Minibinder design against a Basidiomycota glutathione peroxidase

The target is a glutathione peroxidase from Basidiomycota, with the sequence: MSVKQKTEDLIKSTKVVVFSKSWCPYCRQAKTTLGGHSDLPESDVTVVELDQVEDGDAIQAYLADKTGQRTVPNIFVSGTHLGGNDDLQKANSSGALKKQLTAAA

The starting binder is: DRLERSDEELSPRDMIEMMEIMEALARRSAELRRIYDSFVKEVHDADPKEIQRIYRRDYRRMLRVARRQ

A model of the two together, with the target as the first chain:
């Protein structure tokens, strides 16, 4: 399976996908913020630890090409690119994240 | 302690443990919070080869600051 196909399958696998590195403090913050949403059970969140998967560098490169964002966390909600931790925190504080989480029902 | 004293390569588990300790320290004072916030931004922007150096440096720095308080 190509890196493109694998990455796109991951993006569509659950409502929220977080491409992450296990040692990244911003990734930890993003996971905490997502875990605080009562409307978002853990089963609706896929976390991909790029430092712990064989093709993590290739996935990160593909995401940079797809989205313009090379950095982690790199977050997708219902298949749509949300962005990084700054984008998540802003969406959370404004209420836009809750709307996005419930819009695709 | 072990994480402070060692110059050996840090595993992902070591770095997670260091981050957890630094987060706890950051809650103790504004000075520790400022160091931690700067550390977070620097890790985000760093080349992969710099990550272990930044972790070791700021972990040790935060421990030193915490002991003075």
């Amino acid at each position: 399976m190509s890196v493109k196909q694998k990455t796109e399958d991951l993006i569509k696998s659950t409502k929220v996908v977080v491409f992450s590195k296990s040692w990244c403090p911003y990734c930890r913050q993003a996971k905490t913020t997502l875990g605080g949403h009562s409307d978002l059970p853990e089963s609706d969140v896929t976390v991909v630890e790029l430092d712990q998967v064989e093709d993590g560098d290739a996935i990160q490169a593909y995401l940079a090409d797809k989205t313009g964002q090379r950095t982690v966390p790199n977050i997708f909600v219902s298949g749509t690119h949300l962005g990084g931790n700054d984008d998540l925190q802003k969406a959370n504080s404004s209420g836009a994240l809750k709307k996005q989480l419930t819009a695709a029902a | 302690d072990r994480l402070e004293r060692s110059d050996e390569e840090l595993s992902p588990r070591d770095m997670i443990e260091m981050m957890e300790i630094m987060e706890a320290l950051a809650r103790r004072s504004a000075e520790l919070r400022r160091i931690y916030d700067s550390f977070v931004k620097e890790v985000h922007d760093a080349d992969p080869k710099e990550i272990q150096r930044i972790y070791r440096r700021d972990y040790r720095r935060m421990l030193r600051v915490a002991r003075r308080q």

All structures and outcomes here are computed predictions, and none has been checked by experiment.

The first candidate changes the binder's E to K at position 23. Under this mutation, predicted binding is far worse, and the starting design remains the incumbent. E23, on the first helix, lies against the target's R28 and forms a salt bridge with it, whereas the lysine variant cannot be placed reliably on the target. The likely cause is that a positive charge now faces a positive arginine.

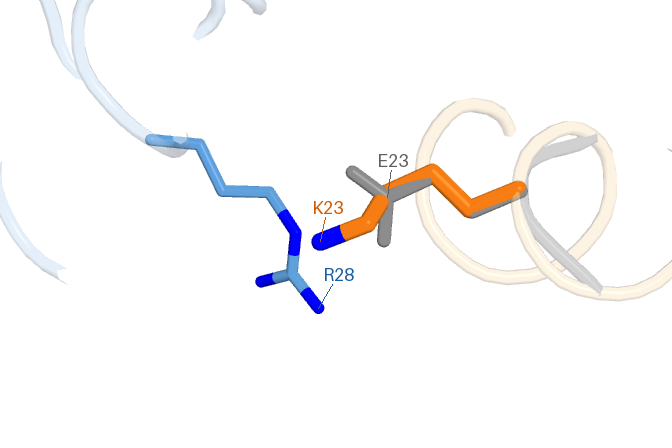
E to K at binder position 23 beside the target's R28, overlaid on the earlier pose, with the old side chain gray, the new one orange and the target blue. Throughout, dashed lines are the polar contacts of just the one model drawn; the discussion ignores those that don't recur across predictions.

The next candidate combines I to Y at position 16 with H to W at position 44. Per the model, binding moves downward, so neither is kept. In the incumbent, I16 on the first helix rests on the target's S22, and H44 on the second meets the target's Y26 and T71. The variant has no dependable bound arrangement. Both replacements are bulkier and could crowd the interface, but their effects cannot be separated.

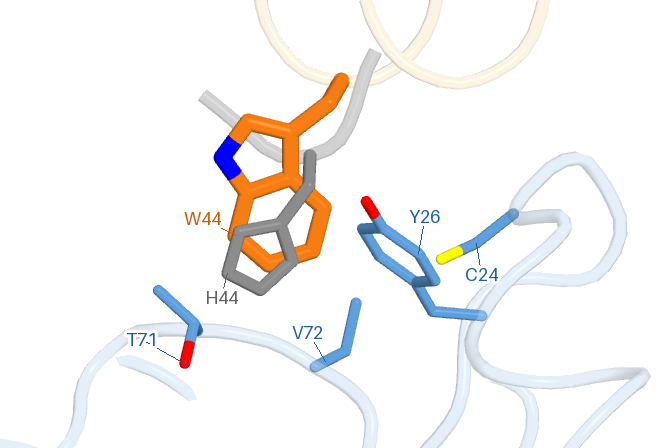
H to W at binder position 44, with the target's C24, Y26, T71 and V72.

Another pairs M to F at position 15 with F to L at position 39. The short version is much worse predicted binding, and the incumbent stands. M15 on the first helix covers the target's W23, while F39 on the second covers the target's P25. With the mutations, the binder's placement becomes uncertain. A rigid ring may fit poorly where flexible methionine sat, or leucine may be a poor substitute for an aromatic face against proline.

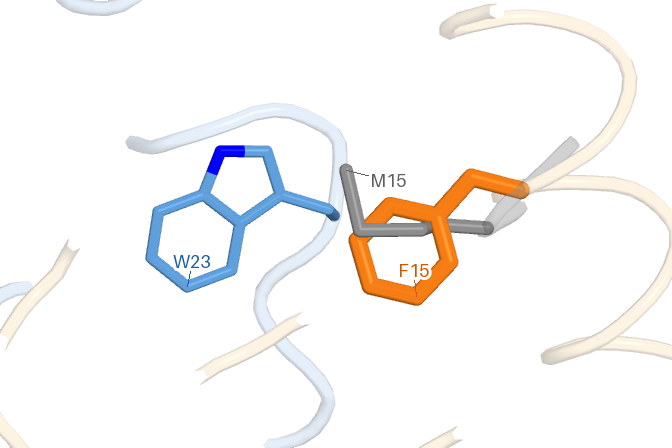
M to F at binder position 15 near the target's W23, overlaid on the earlier pose.

The variant with I to A at position 51 is predicted to bind more strongly than the incumbent, and it takes over. This position on the third helix touches the target's W23 both before and after. Since a methyl group is enough to keep the contact, the branched isoleucine may have been holding the helix too far from the large indole ring.

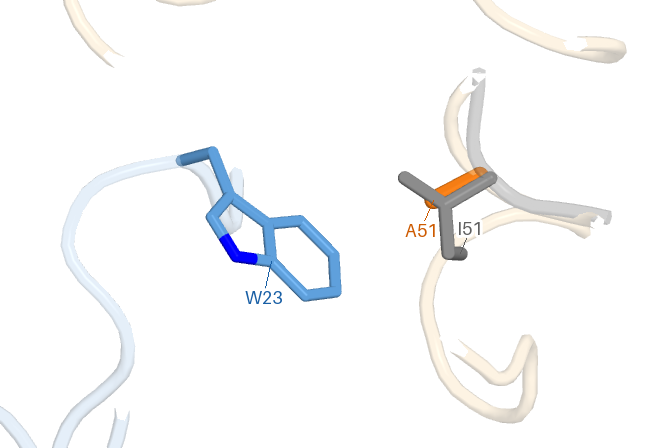
I to A at binder position 51, beside the target's W23.

Next come E to Y at position 20 and E to L at position 23. Set against the incumbent, this variant is predicted to bind more weakly and is dropped. Both glutamates on the first helix pair with the charge of the target's R28. Tyrosine and leucine still lie against that arginine but cannot form salt bridges, which suggests that covering R28 is no substitute for balancing its charge.

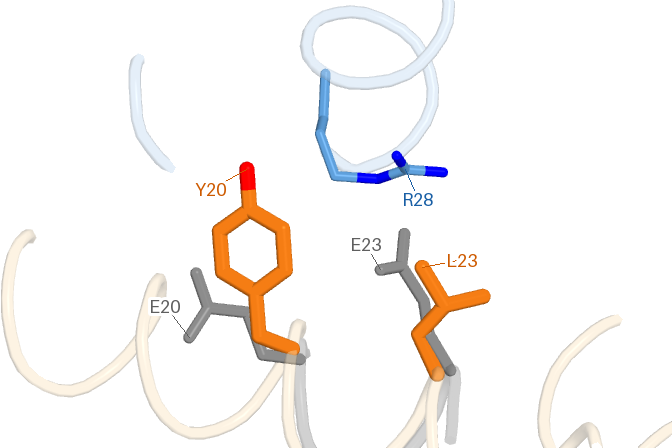
E to Y at binder position 20 and E to L at position 23, around the target's R28.

Assessed with P to N at position 12 and P to D at position 48, the binder outperforms the incumbent in the model, and both mutations are carried forward. P12 on the first helix only grazes the target's S22, and P48 on the third has no lasting contact. Now N12 forms a hydrogen bond to the target's D51, and D48 a salt bridge with the target's K21. Each gives a polar loop residue a complementary partner, though the gain cannot be assigned to either alone.

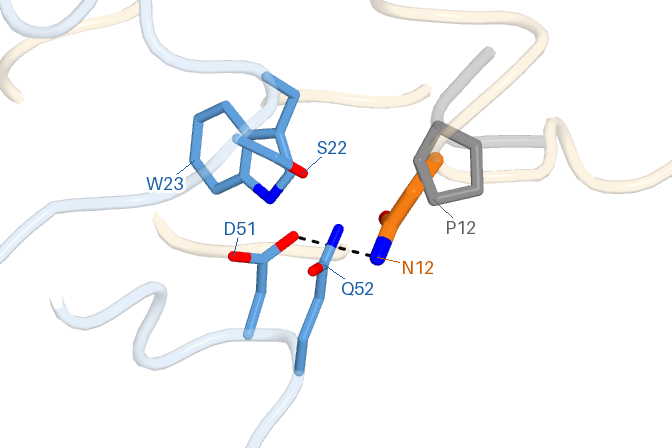
P to N at binder position 12, with the target's S22, W23, D51 and Q52.

Under A to M at position 51, binding is expected to be far worse, so alanine stays. Methionine still touches the target's W23, but the salt bridge from the binder's D48 to the target's K21 disappears. A long side chain here plausibly pushes the third helix outward, costing a nearby interaction.

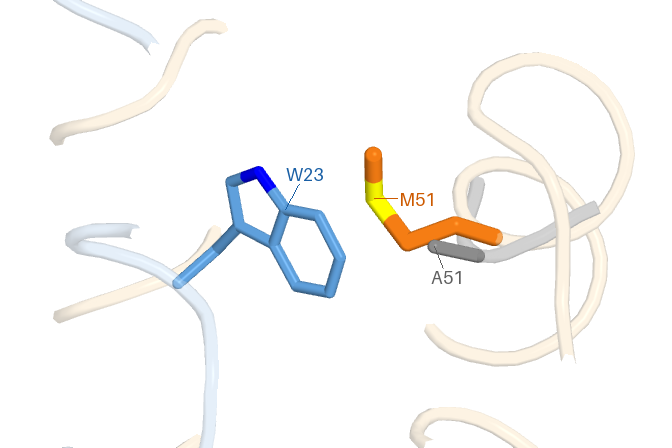
A to M at binder position 51, beside the target's W23.

The following candidate has H to Y at position 44 and A to V at position 51. Modelled binding moves downward, and the incumbent is unchanged. Y44 keeps the histidine's contacts with the target's Y26 and T71, and V51 stays against the target's W23. The binder's M19 even picks up a contact with W23, so the contacts do not explain the decline. It fits a preference for a small residue at 51, but the tyrosine could also be responsible.

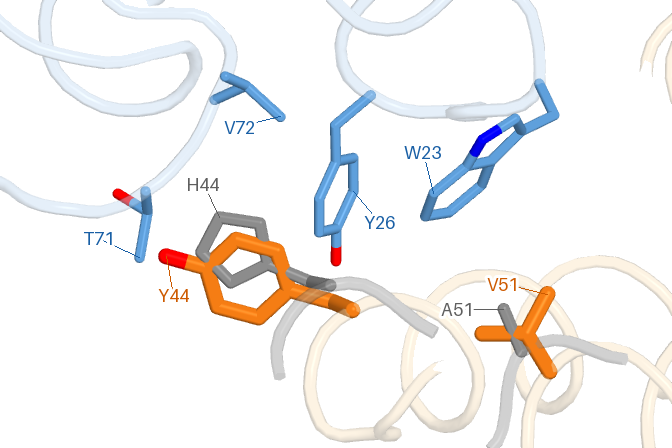
H to Y at binder position 44 and A to V at position 51, with the target's W23, Y26, T71 and V72.

For M to F at position 19, the short version is much worse computed binding, and methionine is retained. Either residue reaches from the first helix to the target's P25 and R28, but with phenylalanine the binder's E23 no longer nestles against R28. The stiff ring may disturb a neighborhood that methionine can bend to fit.

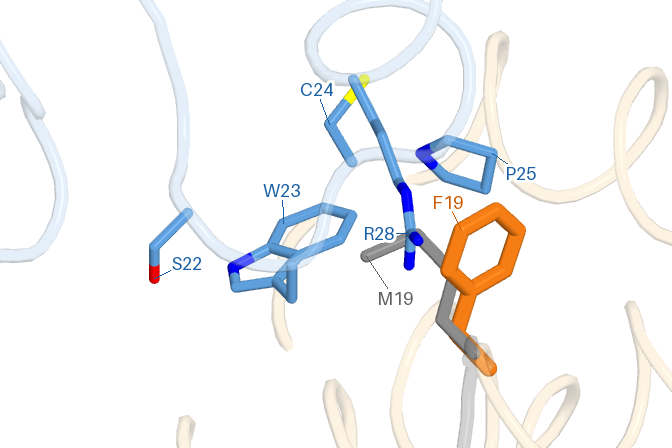
M to F at binder position 19, with the target's S22, W23, C24, P25 and R28.

The variant with V to A at position 40 and V to I at position 43 is expected to bind far more strongly, and it becomes the incumbent. These neighbors on the second helix keep their partners: the target's P25 and Y26 for position 40, and its W23 and P25 for position 43. The contacts alone therefore do not account for the gain. Removing bulk at one position and adding it a turn later may seat the helix more closely around P25, with the share of each mutation unknown.

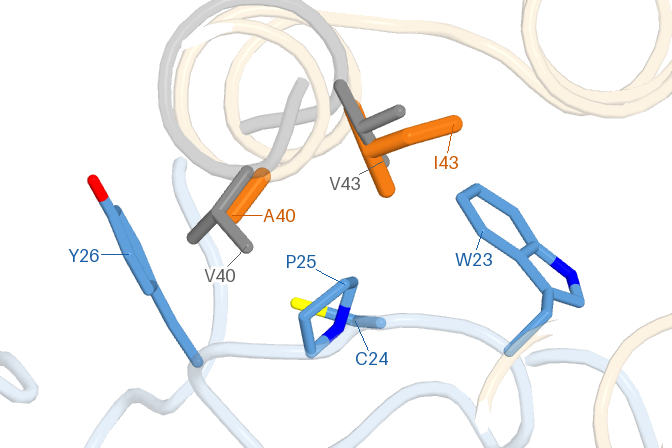
V to A at binder position 40 and V to I at position 43, with the target's W23, C24, P25 and Y26.

Then come A to L at position 40 and A to I at position 51. Versus the incumbent, this variant is predicted to bind much more weakly and is set aside. L40 still meets the target's P25 and Y26, and I51 its W23, but contacts shift elsewhere. The binder's I16 leaves the target's S22, its E23 loses both packing and salt bridge with R28, and its D48 comes close to the like-charged target residue D57. A new hydrogen bond from the binder's N12 to S22 and new packing of its E20 against R28 do not compensate. Such widespread changes suggest that the added bulk displaces the whole binder.

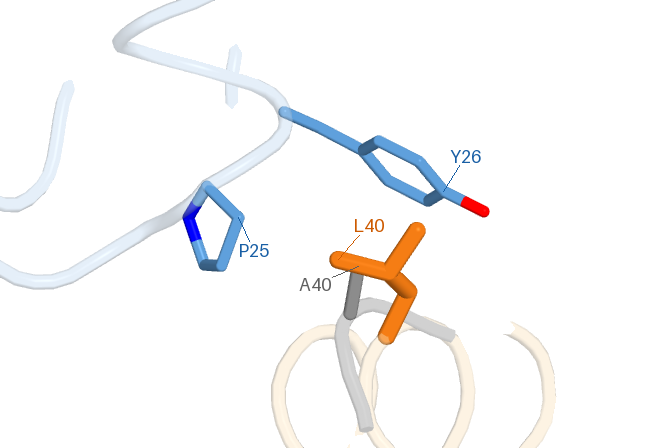
A to L at binder position 40, beside the target's P25 and Y26.

Assessed with M to Q at position 19 and D to P at position 48, the binder falls far short of the incumbent in the model, and both mutations are discarded. No convincing complex emerges. Glutamine puts a polar amide where methionine lay against the target's P25 and R28, and proline removes the charge that paired with the target's K21. Either could contribute.

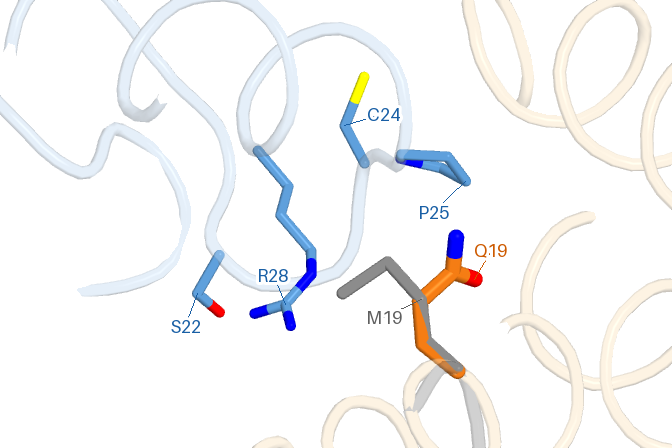
M to Q at binder position 19 with the target's S22, C24, P25 and R28, overlaid on the earlier pose.

Under E to D at position 23, predicted binding is essentially unaffected, and the incumbent keeps its glutamate. The shorter aspartate gives up packing against the target's R28 but preserves the salt bridge. Together with the lysine result, this suggests that charge matters more here than length.

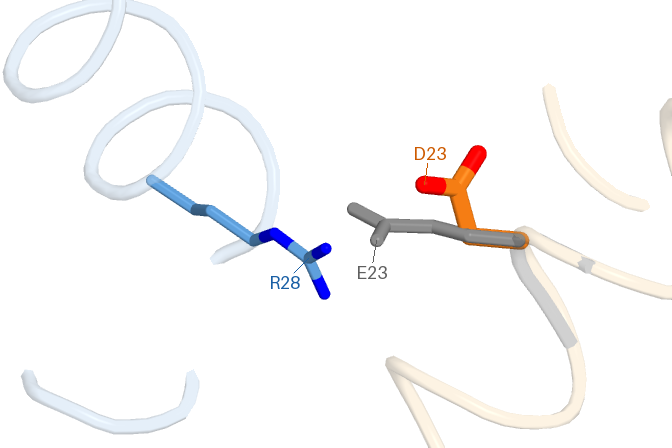
E to D at binder position 23, beside the target's R28.

Per the model, binding after Y to V at position 55 moves sharply downward, so tyrosine stays. In the incumbent, Y55 on the third helix lies against the target's W23 and forms a hydrogen bond to its backbone. Valine makes no persistent contact with the target. It has neither the reach of the ring nor the hydroxyl, and both losses may matter.

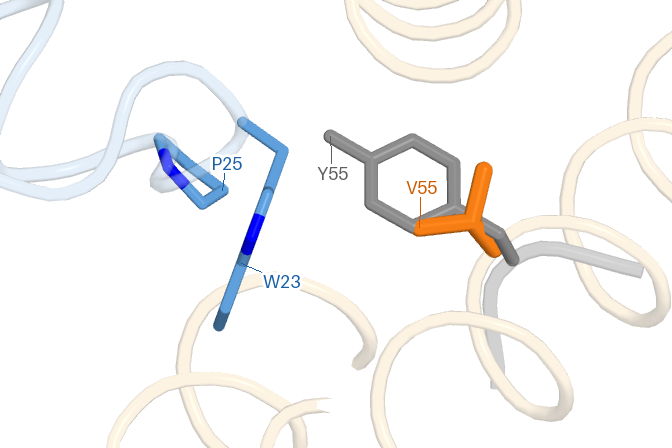
Y to V at binder position 55, with the target's W23 and P25.

Another candidate joins M to I at position 19 with Y to F at position 36. The short version is worse predicted binding, and neither is adopted. I19 still contacts the target's P25 and R28, and position 36 on the second helix only brushes P25 with either ring. However, the binder's E20 loses its salt bridge with R28, and its E23 stops packing there. This echoes phenylalanine at 19 and hints that a branched residue also unsettles the site, although the lost hydroxyl at 36 may play a part.

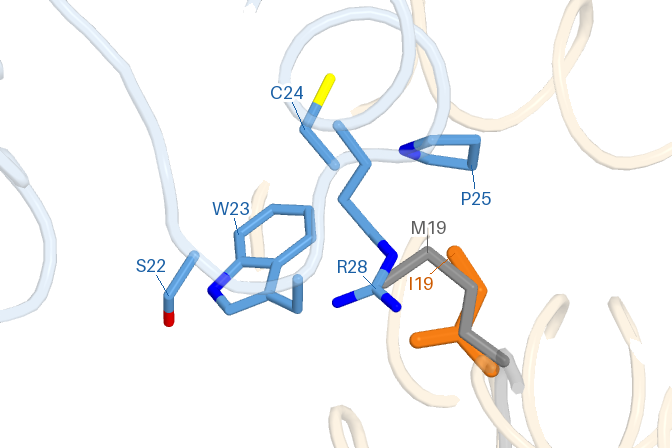
M to I at binder position 19, with the target's S22, W23, C24, P25 and R28.

The variant with I to F at position 16 and Y to K at position 36 is expected to bind far more weakly, and the incumbent stands. The model finds no trustworthy placement for it. Phenylalanine may be too large where I16 meets the target's S22, as tyrosine may have been, while lysine brings a charge to the edge of the target's nonpolar P25. Neither mutation is tested alone.

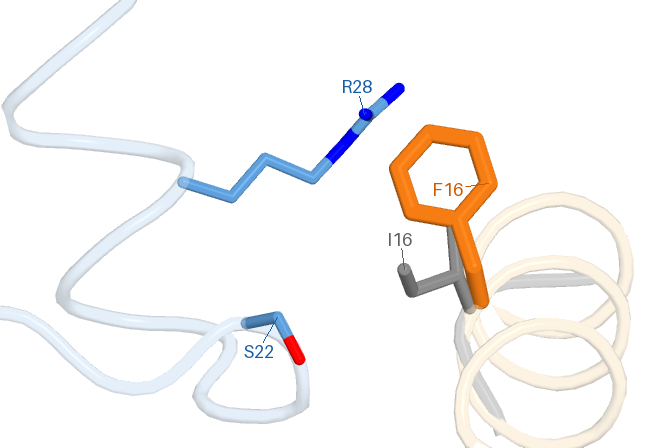
I to F at binder position 16 with the target's S22 and R28, overlaid on the earlier pose.

The best design overall carries N12, A40, I43, D48 and A51. It has a confidently modelled interface and is predicted to bind far better than the start.

Its sequence is: DRLERSDEELSNRDMIEMMEIMEALARRSAELRRIYDSFAKEIHDADDKEAQRIYRRDYRRMLRVARRQ

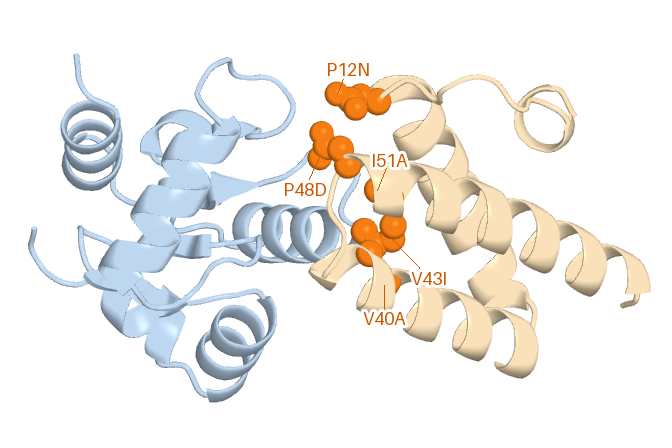
The final complex, with the target pale blue, the binder pale orange and side chains that differ from the start as orange spheres.

For this target, the predictions favor a closely fitted, largely nonpolar surface around its W23, P25 and Y26. The binder's M15, I43, A51 and Y55 surround W23, while its M19, F39, A40 and I43 cover P25. The preferred pattern is a small residue at 51, alanine at 40 paired with isoleucine at 43, flexible methionine at 19, and a tyrosine at 55 that can reach the W23 backbone. The binder's I16, against the target's S22, and its H44, against Y26 and T71, are best retained along with M15 and F39, though these were only changed in pairs.

Around that core, the predictions favor complementary polar groups on the binder: acids at 20 and 23 for the target's R28, with glutamate or aspartate serving at 23, an acid at 48 for the target's K21, and asparagine at 12 for the target's D51. They argue against a positive charge or purely uncharged side chains facing R28, added bulk at 40 and 51, rigid or branched residues at 19, and a short side chain at 55.